Fitting a nanobody to an archaeal peptidyl-tRNA hydrolase

How does a binder cover a surface where greasy side chains lie among charges of both signs? Burying nonpolar groups is favorable, but taking water away from a charge is costly without a partner to compensate. This site on an archaeal peptidyl-tRNA hydrolase poses that problem across helices, a strand and a loop. All structures and binding outcomes here come from computation, not measurement.

Target sequence: MKQAIVARADLNMGEGKLAAQVAHAALMAYEDADRQSQSAWKGSGQKKVVLQADGEAALFKLADKAEREGLPHAIVRDAGHTELEPGTVSALAIGPASEGAIDRVTGDLSLY

Starting nanobody: EVQLVESGGGVVQPGRSLRLSCAASGFVFRYYNMHWVRQAPGKGLEWIGNILYKGKTNYNPSLKSLVTISRDDSTNTLYLQMNSLRAEDTAIYYCARGAGSDGGRTVGAVNYWGKGTLVTVSS

The two are predicted to dock like this:
């Protein structure tokens, strides 16, 4: 079981902002998962990988693929409390789900 | 550019139903939370409800039994169904796009607005 979090490298977020967006994404995608997946992931240590992509179009394409694969996922937007424009798409979390299922969606992406 | 265009307003008699539409353009509609807000004459803005990009709806508790929000992602259209209309439902109705990731349940949760459509409930 793992969760993949795809963050916008092209936004040049500071470390604290990136960490907050990643944390938000992880929670939102967890809430989108069924109870069995939630329990299995929590019970196995909540494995996460943080990957990178450029542009919101890349995140939307990945979200479409996660939806087609029936995977829990969530898009994170900045609420406007930072230098980013309000509503800026900053991250996408996919999972928790099996590592194979996650890799079918995100396997070509680089670590952040 | 983000554009939100409401339609379907007009004069209706009390007790009738009305469906408002909002045509969206300039953004990837299916990935945005969408809201309805209204403003009665001489009053402040009142949040009606939203529909999240995955289809979950949230409503102002005082309006929950009277309204239904839906979306058609294939046509980039947001809808507001209102039933059993009363004179107090007379207002300008606004379509709005949500700013944040969550389903914020206030007027502060939106960052783009339509021009509004007037609904007058009068006998």
């Amino acid at each position: 079981m793992k969760q993949a979090i795809v963050a916008r490298a092209d936004l040049n977020m500071g470390e604290g902002k990136l960490a907050a967006q990643v944390a938000h994404a992880a929670l939102m995608a967890y809430e989108d998962a069924d109870r069995q997946s939630q329990s299995a992931w929590k019970g196995s240590g909540q494995k996460k990988v943080v990957l990178q992509a450029d542009g919101e179009a890349a995140l939307f394409k990945l979200a479409d693929k996660a939806e087609r694969e029936g995977l829990p996922h969530a898009i994170v937007r900045d609420a406007g409390h930072t230098e980013l424009e309000p509503g800026t798409v900053s991250a996408l979390a996919i999972g928790p789900a099996s590592e194979g299922a996650i890799d079918r969606v995100t396997g070509d992406l680089s670590l952040y | 550019e983000v554009q939100l265009v409401e339609s379907g307003g007009g004069v209706v008699q009390p007790g009738r139903s009305l469906r408002l539409s909002c045509a969206a353009s300039g953004f990837v509609f299916r990935y945005y939370n969408m809201h309805w807000v209204r403003q009665a004459p001489g009053k402040g803005l009142e949040w009606i409800g939203n529909i999240l990009y995955k289809g979950k709806t949230n409503y102002n508790p005082s309006l929950k039994s009277l309204v239904t929000i839906s979306r058609d992602d294939s046509t980039n259209t947001l809808y507001l169904q209102m039933n059993s209309l009363r004179a107090e439902d007379t207002a300008i109705y606004y379509c709005a796009r949500g700013a944040g990731s969550d389903g914020g349940r206030t007027v502060g949760a939106v960052n783009y607005w339509g021009k509004g459509t007037l609904v007058t409930v009068s006998s």

Numbering is sequential along each chain, not by an antibody scheme. Initially the binder's CDR1 loop lies against the target helix bearing Phe60 and Asp64, CDR2 meets the strand at His73 and Ile75, and CDR3 reaches Met28, Arg77, Pro86 and Gly87. Each variant is made from and compared with the working design, the best so far.

What happens with phenylalanine in place of the binder's Tyr32, a CDR1 residue resting against target Arg77? The replacement is predicted to be neutral and is not kept. The new ring touches target Phe60 and Arg77, suggesting that the hydroxyl adds little.

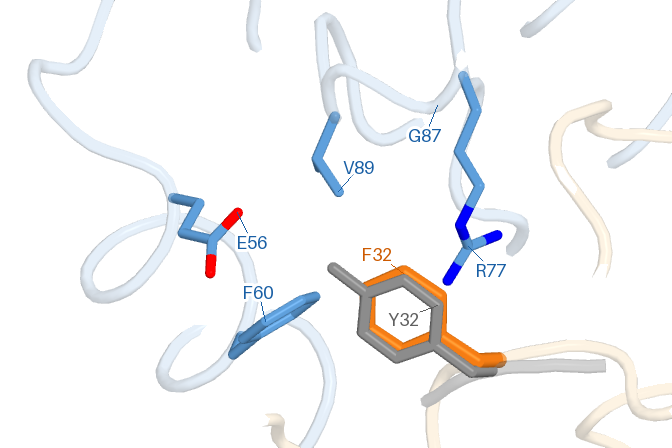
Phenylalanine (orange) in place of Tyr32 (gray), with target residues in blue, including Phe60 and Arg77. In every panel, a dashed line is a polar contact in that particular model; the text counts only contacts that most of the models share.

What about tryptophan in place of Tyr31? This CDR1 tyrosine lies against target Phe60, Ala63, Asp64 and Ile75, hydrogen bonding to Asp64 and, through its backbone, to Arg77. Computed binding goes up, and Trp31 joins the working design. It loses the bond to Asp64's backbone but keeps the other contacts and reaches target His73, while binder Arg30 shifts its salt bridge from Asp64 to Glu67. The larger ring probably fills the space between helix and strand more fully.

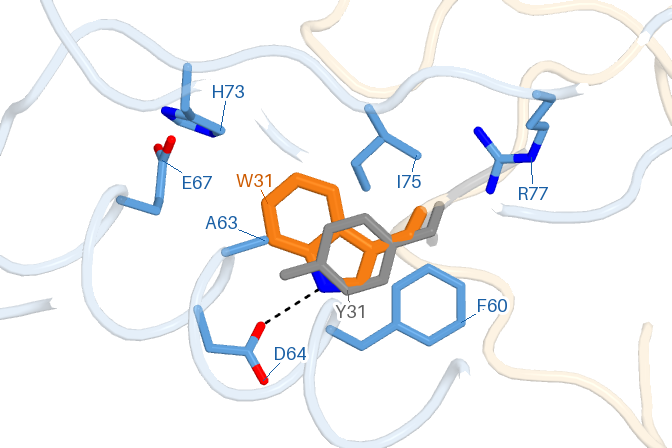
Tryptophan in place of Tyr31, with target Phe60, Asp64, His73 and Ile75.

How does a variant fare with aspartate in place of Tyr32, glutamate in place of Lys54 and asparagine in place of Gly100? Tyr32 now touches target Phe60 and Arg77, Lys54 bonds with the target's Asp32 and His73, and Gly100 grazes Arg77. The predicted effect is strongly negative, and the variant is dropped. No reliable bound structure emerges. Glu54 may repel target Asp32, though the replacements cannot be judged separately.

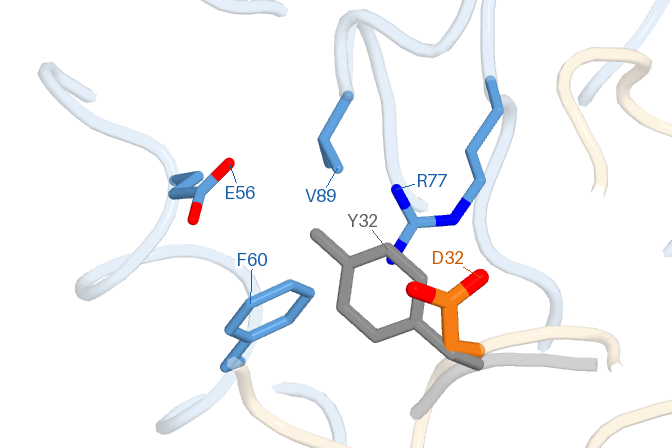
Aspartate in place of Tyr32, with target Phe60 and Arg77.

What comes of leucine in place of Ala99, a CDR3 residue that skims target Arg77, Asp78 and Gly87? Computed binding stays about level, so alanine remains. Leucine leans on target Pro86, apparently without a net gain from the extra bulk.

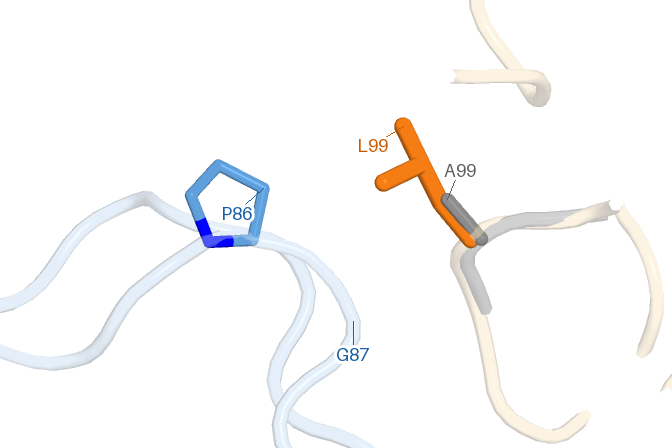
Leucine in place of Ala99, with target Pro86 and Gly87.

What follows from lysine in place of Arg30, aspartate in place of Tyr32 and glycine in place of Ala109? Arg30 pairs with target Glu67, Tyr32 contacts Phe60 and Arg77, and Ala109 in CDR3 has no lasting target partner. The modelled interface improves, and all three are carried forward. Lys30 forms salt bridges with target Asp64 and Glu67, binder Asp32 pairs with Arg77, and Gly109 makes no steady contact. Binder Ala99 also settles against Pro86, and binder Arg97 comes near Arg77. Better charge matching is a likely reason, but no single replacement can take the credit.

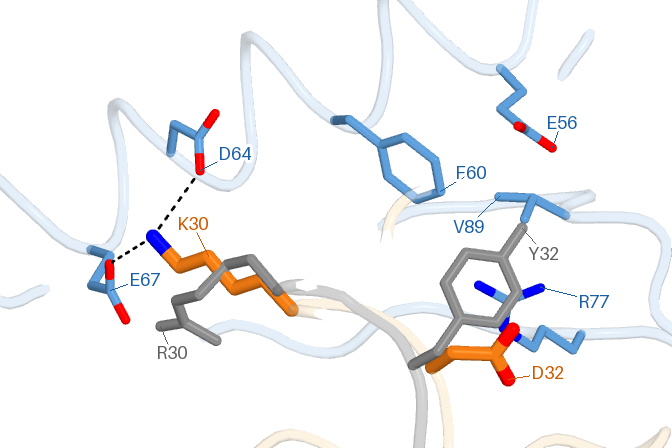
Aspartate in place of Tyr32 and lysine in place of Arg30, with target Asp64, Glu67 and Arg77.

What about arginine in place of Lys30, tyrosine in place of Trp31 and aspartate in place of Ser101? Lys30 pairs with the target's helix acids, Trp31 spans helix and strand, and Ser101 in CDR3 touches target Met28 and bonds to Arg77's backbone. The combination is predicted to be deleterious and is set aside. Arg30 pairs only with Asp64, Tyr31 misses His73 and Ile75, and binder Asp32 lies less snugly against Arg77. These losses seem to outweigh new contacts from Asp101 to target His24 and Val76, and from binder Tyr53 to Ala74.

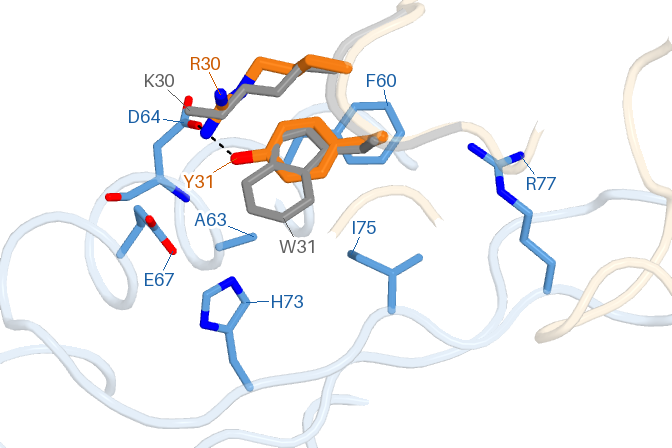
Tyrosine in place of Trp31 and arginine in place of Lys30, with target Asp64, Glu67, His73 and Ile75.

What does threonine do in place of Tyr53, which hydrogen bonds from CDR2 to the backbone of target Ile75? Computed binding goes down, and tyrosine stays. Threonine makes no lasting contact, probably because it is too short to reach the strand.

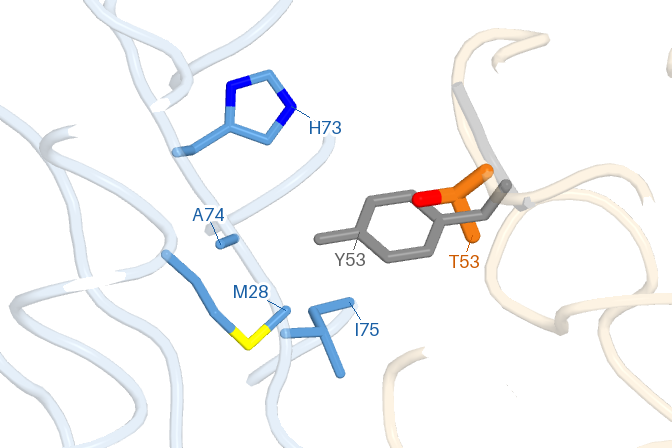
Threonine in place of Tyr53, with target His73, Ala74 and Ile75.

How do methionine in place of Trp31, glutamate in place of binder Asp32 and valine in place of Gly100 act together? Trp31 covers the patch around target Phe60, Asp32 pairs with Arg77, and Gly100 brushes Arg77, Asp78 and Ala79. The modelled interface deteriorates sharply, and none is kept. The binder cannot be placed with confidence. Losing the broad ring is one plausible cause, and valine might also distort CDR3.

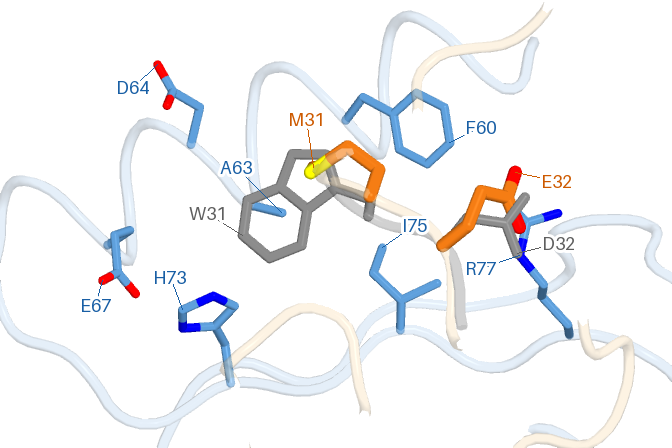
Methionine in place of Trp31 and glutamate in place of binder Asp32, with target Phe60, Ile75 and Arg77.

What is the effect of tyrosine in place of Arg97, whose positive charge in CDR3 sits near that of target Arg77? It is predicted to be highly damaging, so arginine remains. Tyrosine hardly reaches Arg77, and binder Ala99 loses its backbone hydrogen bond with target Gly87. The contacts do not explain so large a loss. Arg97 may help shape its own loop.

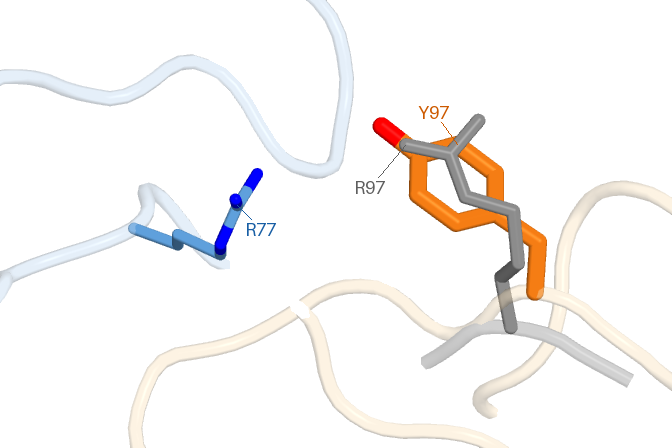
Tyrosine in place of Arg97, with target Arg77.

And serine in place of Trp31, whose ring contacts target Phe60, Ala63, Asp64, His73 and Ile75? Computed binding goes down steeply, and tryptophan is retained. No dependable arrangement of the complex is found. A small polar side chain presumably leaves this largely nonpolar patch uncovered.

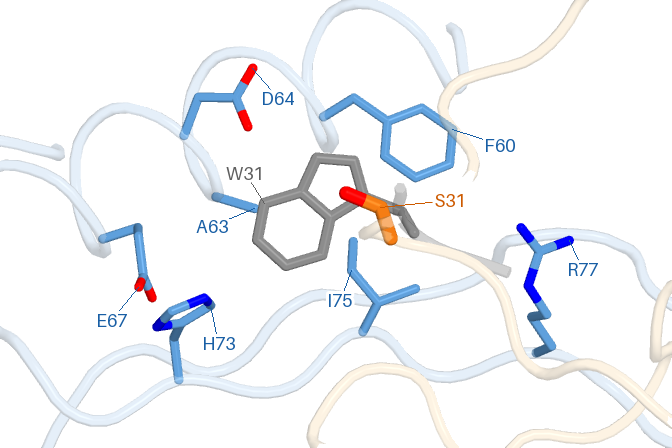
Serine in place of Trp31, with target Phe60, Ala63, His73 and Ile75.

What happens with asparagine in place of Lys54, the CDR2 residue that forms a salt bridge with target Asp32 and hydrogen bonds to His73? The predicted effect is negative, and lysine stays. Asparagine holds neither partner, probably lacking the necessary reach and charge.

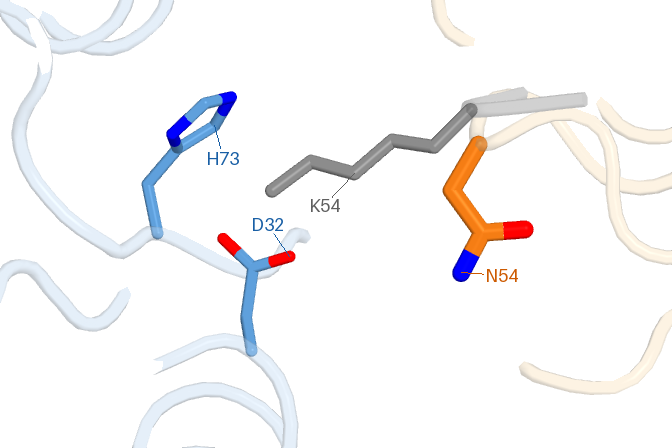
Asparagine in place of Lys54, with target Asp32 and His73.

What comes of phenylalanine in place of Trp31, serine in place of Lys54 and threonine in place of Ser101? On the target, the original residues meet the Phe60 patch, Asp32 and His73, and Met28 and Arg77, respectively. The variant is predicted to be severely deleterious and is discarded. Without a trustworthy structure the cause is uncertain, but a smaller ring and a missing positive charge could weaken CDR1 and CDR2 together.

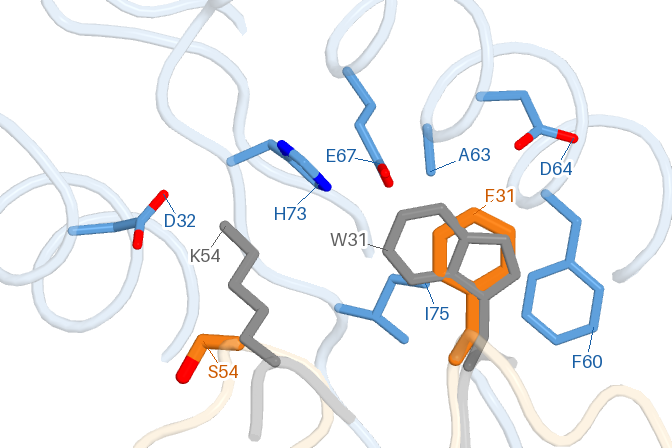
Phenylalanine in place of Trp31 and serine in place of Lys54, with target Asp32, Phe60 and His73.

What about phenylalanine in place of Lys30, glycine in place of binder Asp32 and asparagine in place of Ser101? Lys30 pairs with target Asp64 and Glu67, Asp32 pairs with Arg77, and Ser101 meets Met28 and Arg77's backbone. Computed binding goes far down, leaving the working design unchanged. The new contacts cannot be read reliably, though removing CDR1's salt bridges is a reasonable suspect.

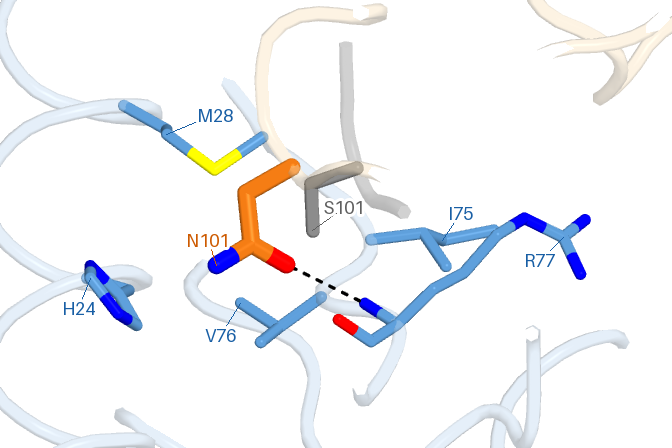
Asparagine in place of Ser101, with target His24, Met28 and Arg77.

How does tyrosine fare in place of Asn111, a CDR3 residue that now only grazes target Pro86 and Gly87? It is predicted to be beneficial and enters the working design. The ring lies against both residues, although hydrogen bonds from binder Lys54 to the His73 side chain and from binder Ala99 to Gly87 are lost. Aromatic rings sit well on proline and exposed backbone, which probably more than compensates.

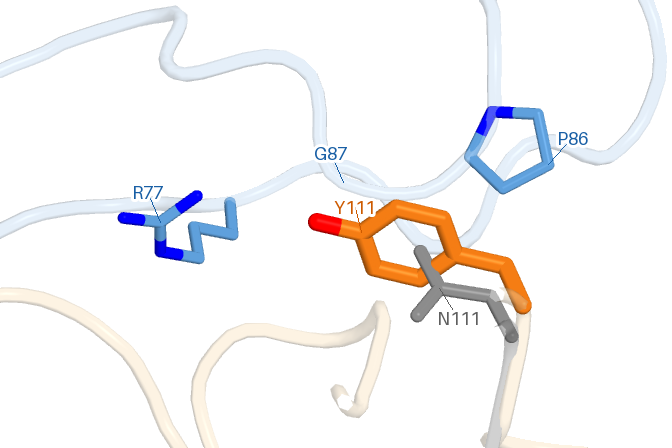
Tyrosine in place of Asn111, with target Pro86 and Gly87.

What does valine do in place of Ala99, which now rests on target Ala79 and Pro86? It is predicted to be tolerated, with no clear gain, so alanine stays. Valine keeps only Ala79, and binder Ser101 loses its hydrogen bonds to Arg77's backbone. The contacts do not show why this costs so little.

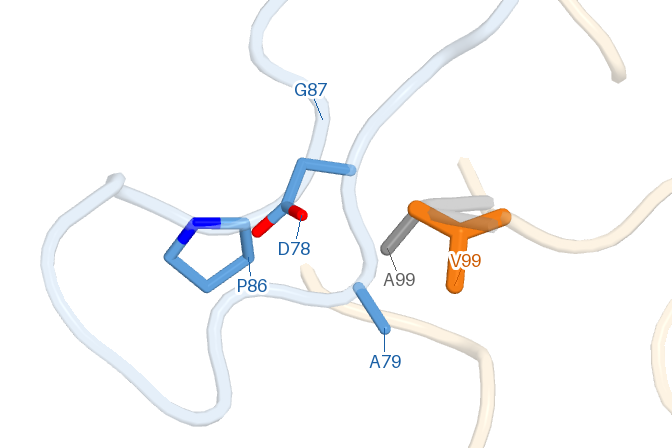
Valine in place of Ala99, with target Ala79 and Pro86.

What follows from proline in place of binder Asp32, the salt bridge partner of target Arg77? The modelled interface deteriorates greatly, and aspartate is kept. No convincing binding geometry appears. Proline removes the charge and restricts the backbone, and either could unsettle CDR1.

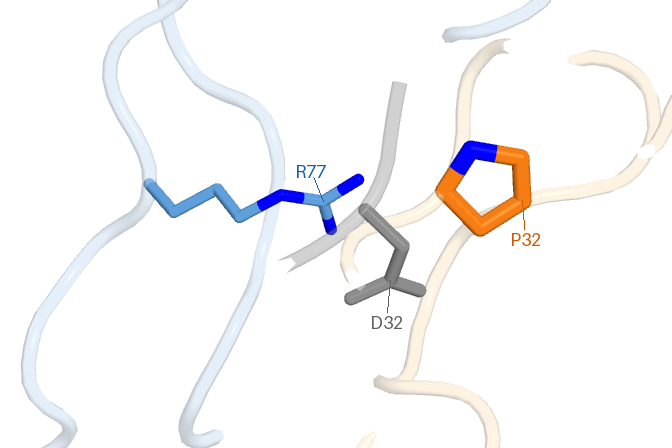
Proline in place of binder Asp32, with target Arg77.

What happens with serine in place of Lys30, which bridges target Asp64 and Glu67? The predicted effect is strongly negative, so lysine remains. Serine finds no steady partner, likely because a short, neutral side chain can neither reach nor balance these acids.

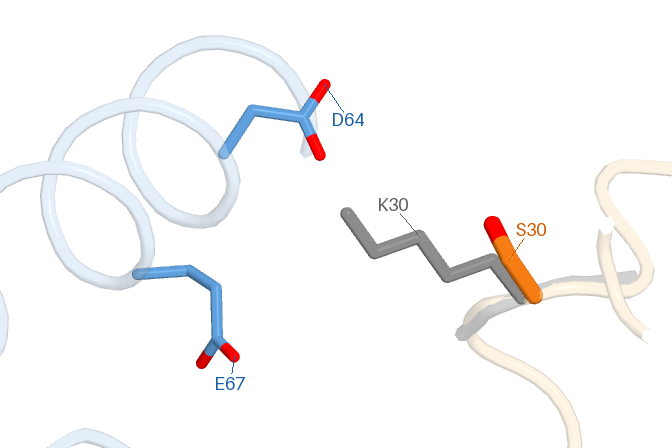
Serine in place of Lys30, with target Asp64 and Glu67.

Which design is best overall? It carries Lys30, Trp31, Asp32, Gly109 and Tyr111 as its replacements. Its computed binding is far better than the starting nanobody's, and its interface is predicted with moderate confidence.

Final sequence: EVQLVESGGGVVQPGRSLRLSCAASGFVFKWDNMHWVRQAPGKGLEWIGNILYKGKTNYNPSLKSLVTISRDDSTNTLYLQMNSLRAEDTAIYYCARGAGSDGGRTVGGVYYWGKGTLVTVSS

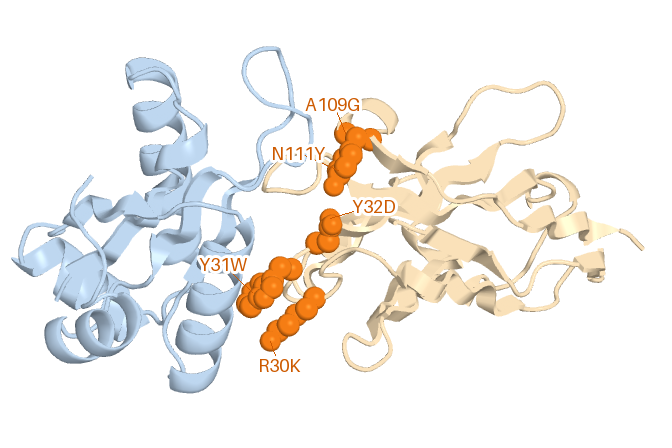
The final complex, with the target pale blue, the binder pale orange and side chains that differ from the start as orange spheres.

What does this target want from a binder? The predictions favor a large aromatic side chain at binder position 31, with tryptophan the best of those tried, flanked by complementary charges: lysine at 30 for target Asp64 and Glu67, and aspartate at 32 for Arg77, although that aspartate's benefit is seen only in combination. They also favor tyrosine at 53 to reach the strand backbone, lysine at 54 for target Asp32 and His73, and tyrosine at 111 over Pro86 and Gly87. Position 99 accepts larger aliphatic groups without gain, while Gly100, Ser101 and Gly109 are never tested alone. The predictions argue against short polar side chains at 30, 31, 53 and 54, against proline at 32, and against trading Arg97 for tyrosine merely because it lies near a like charge.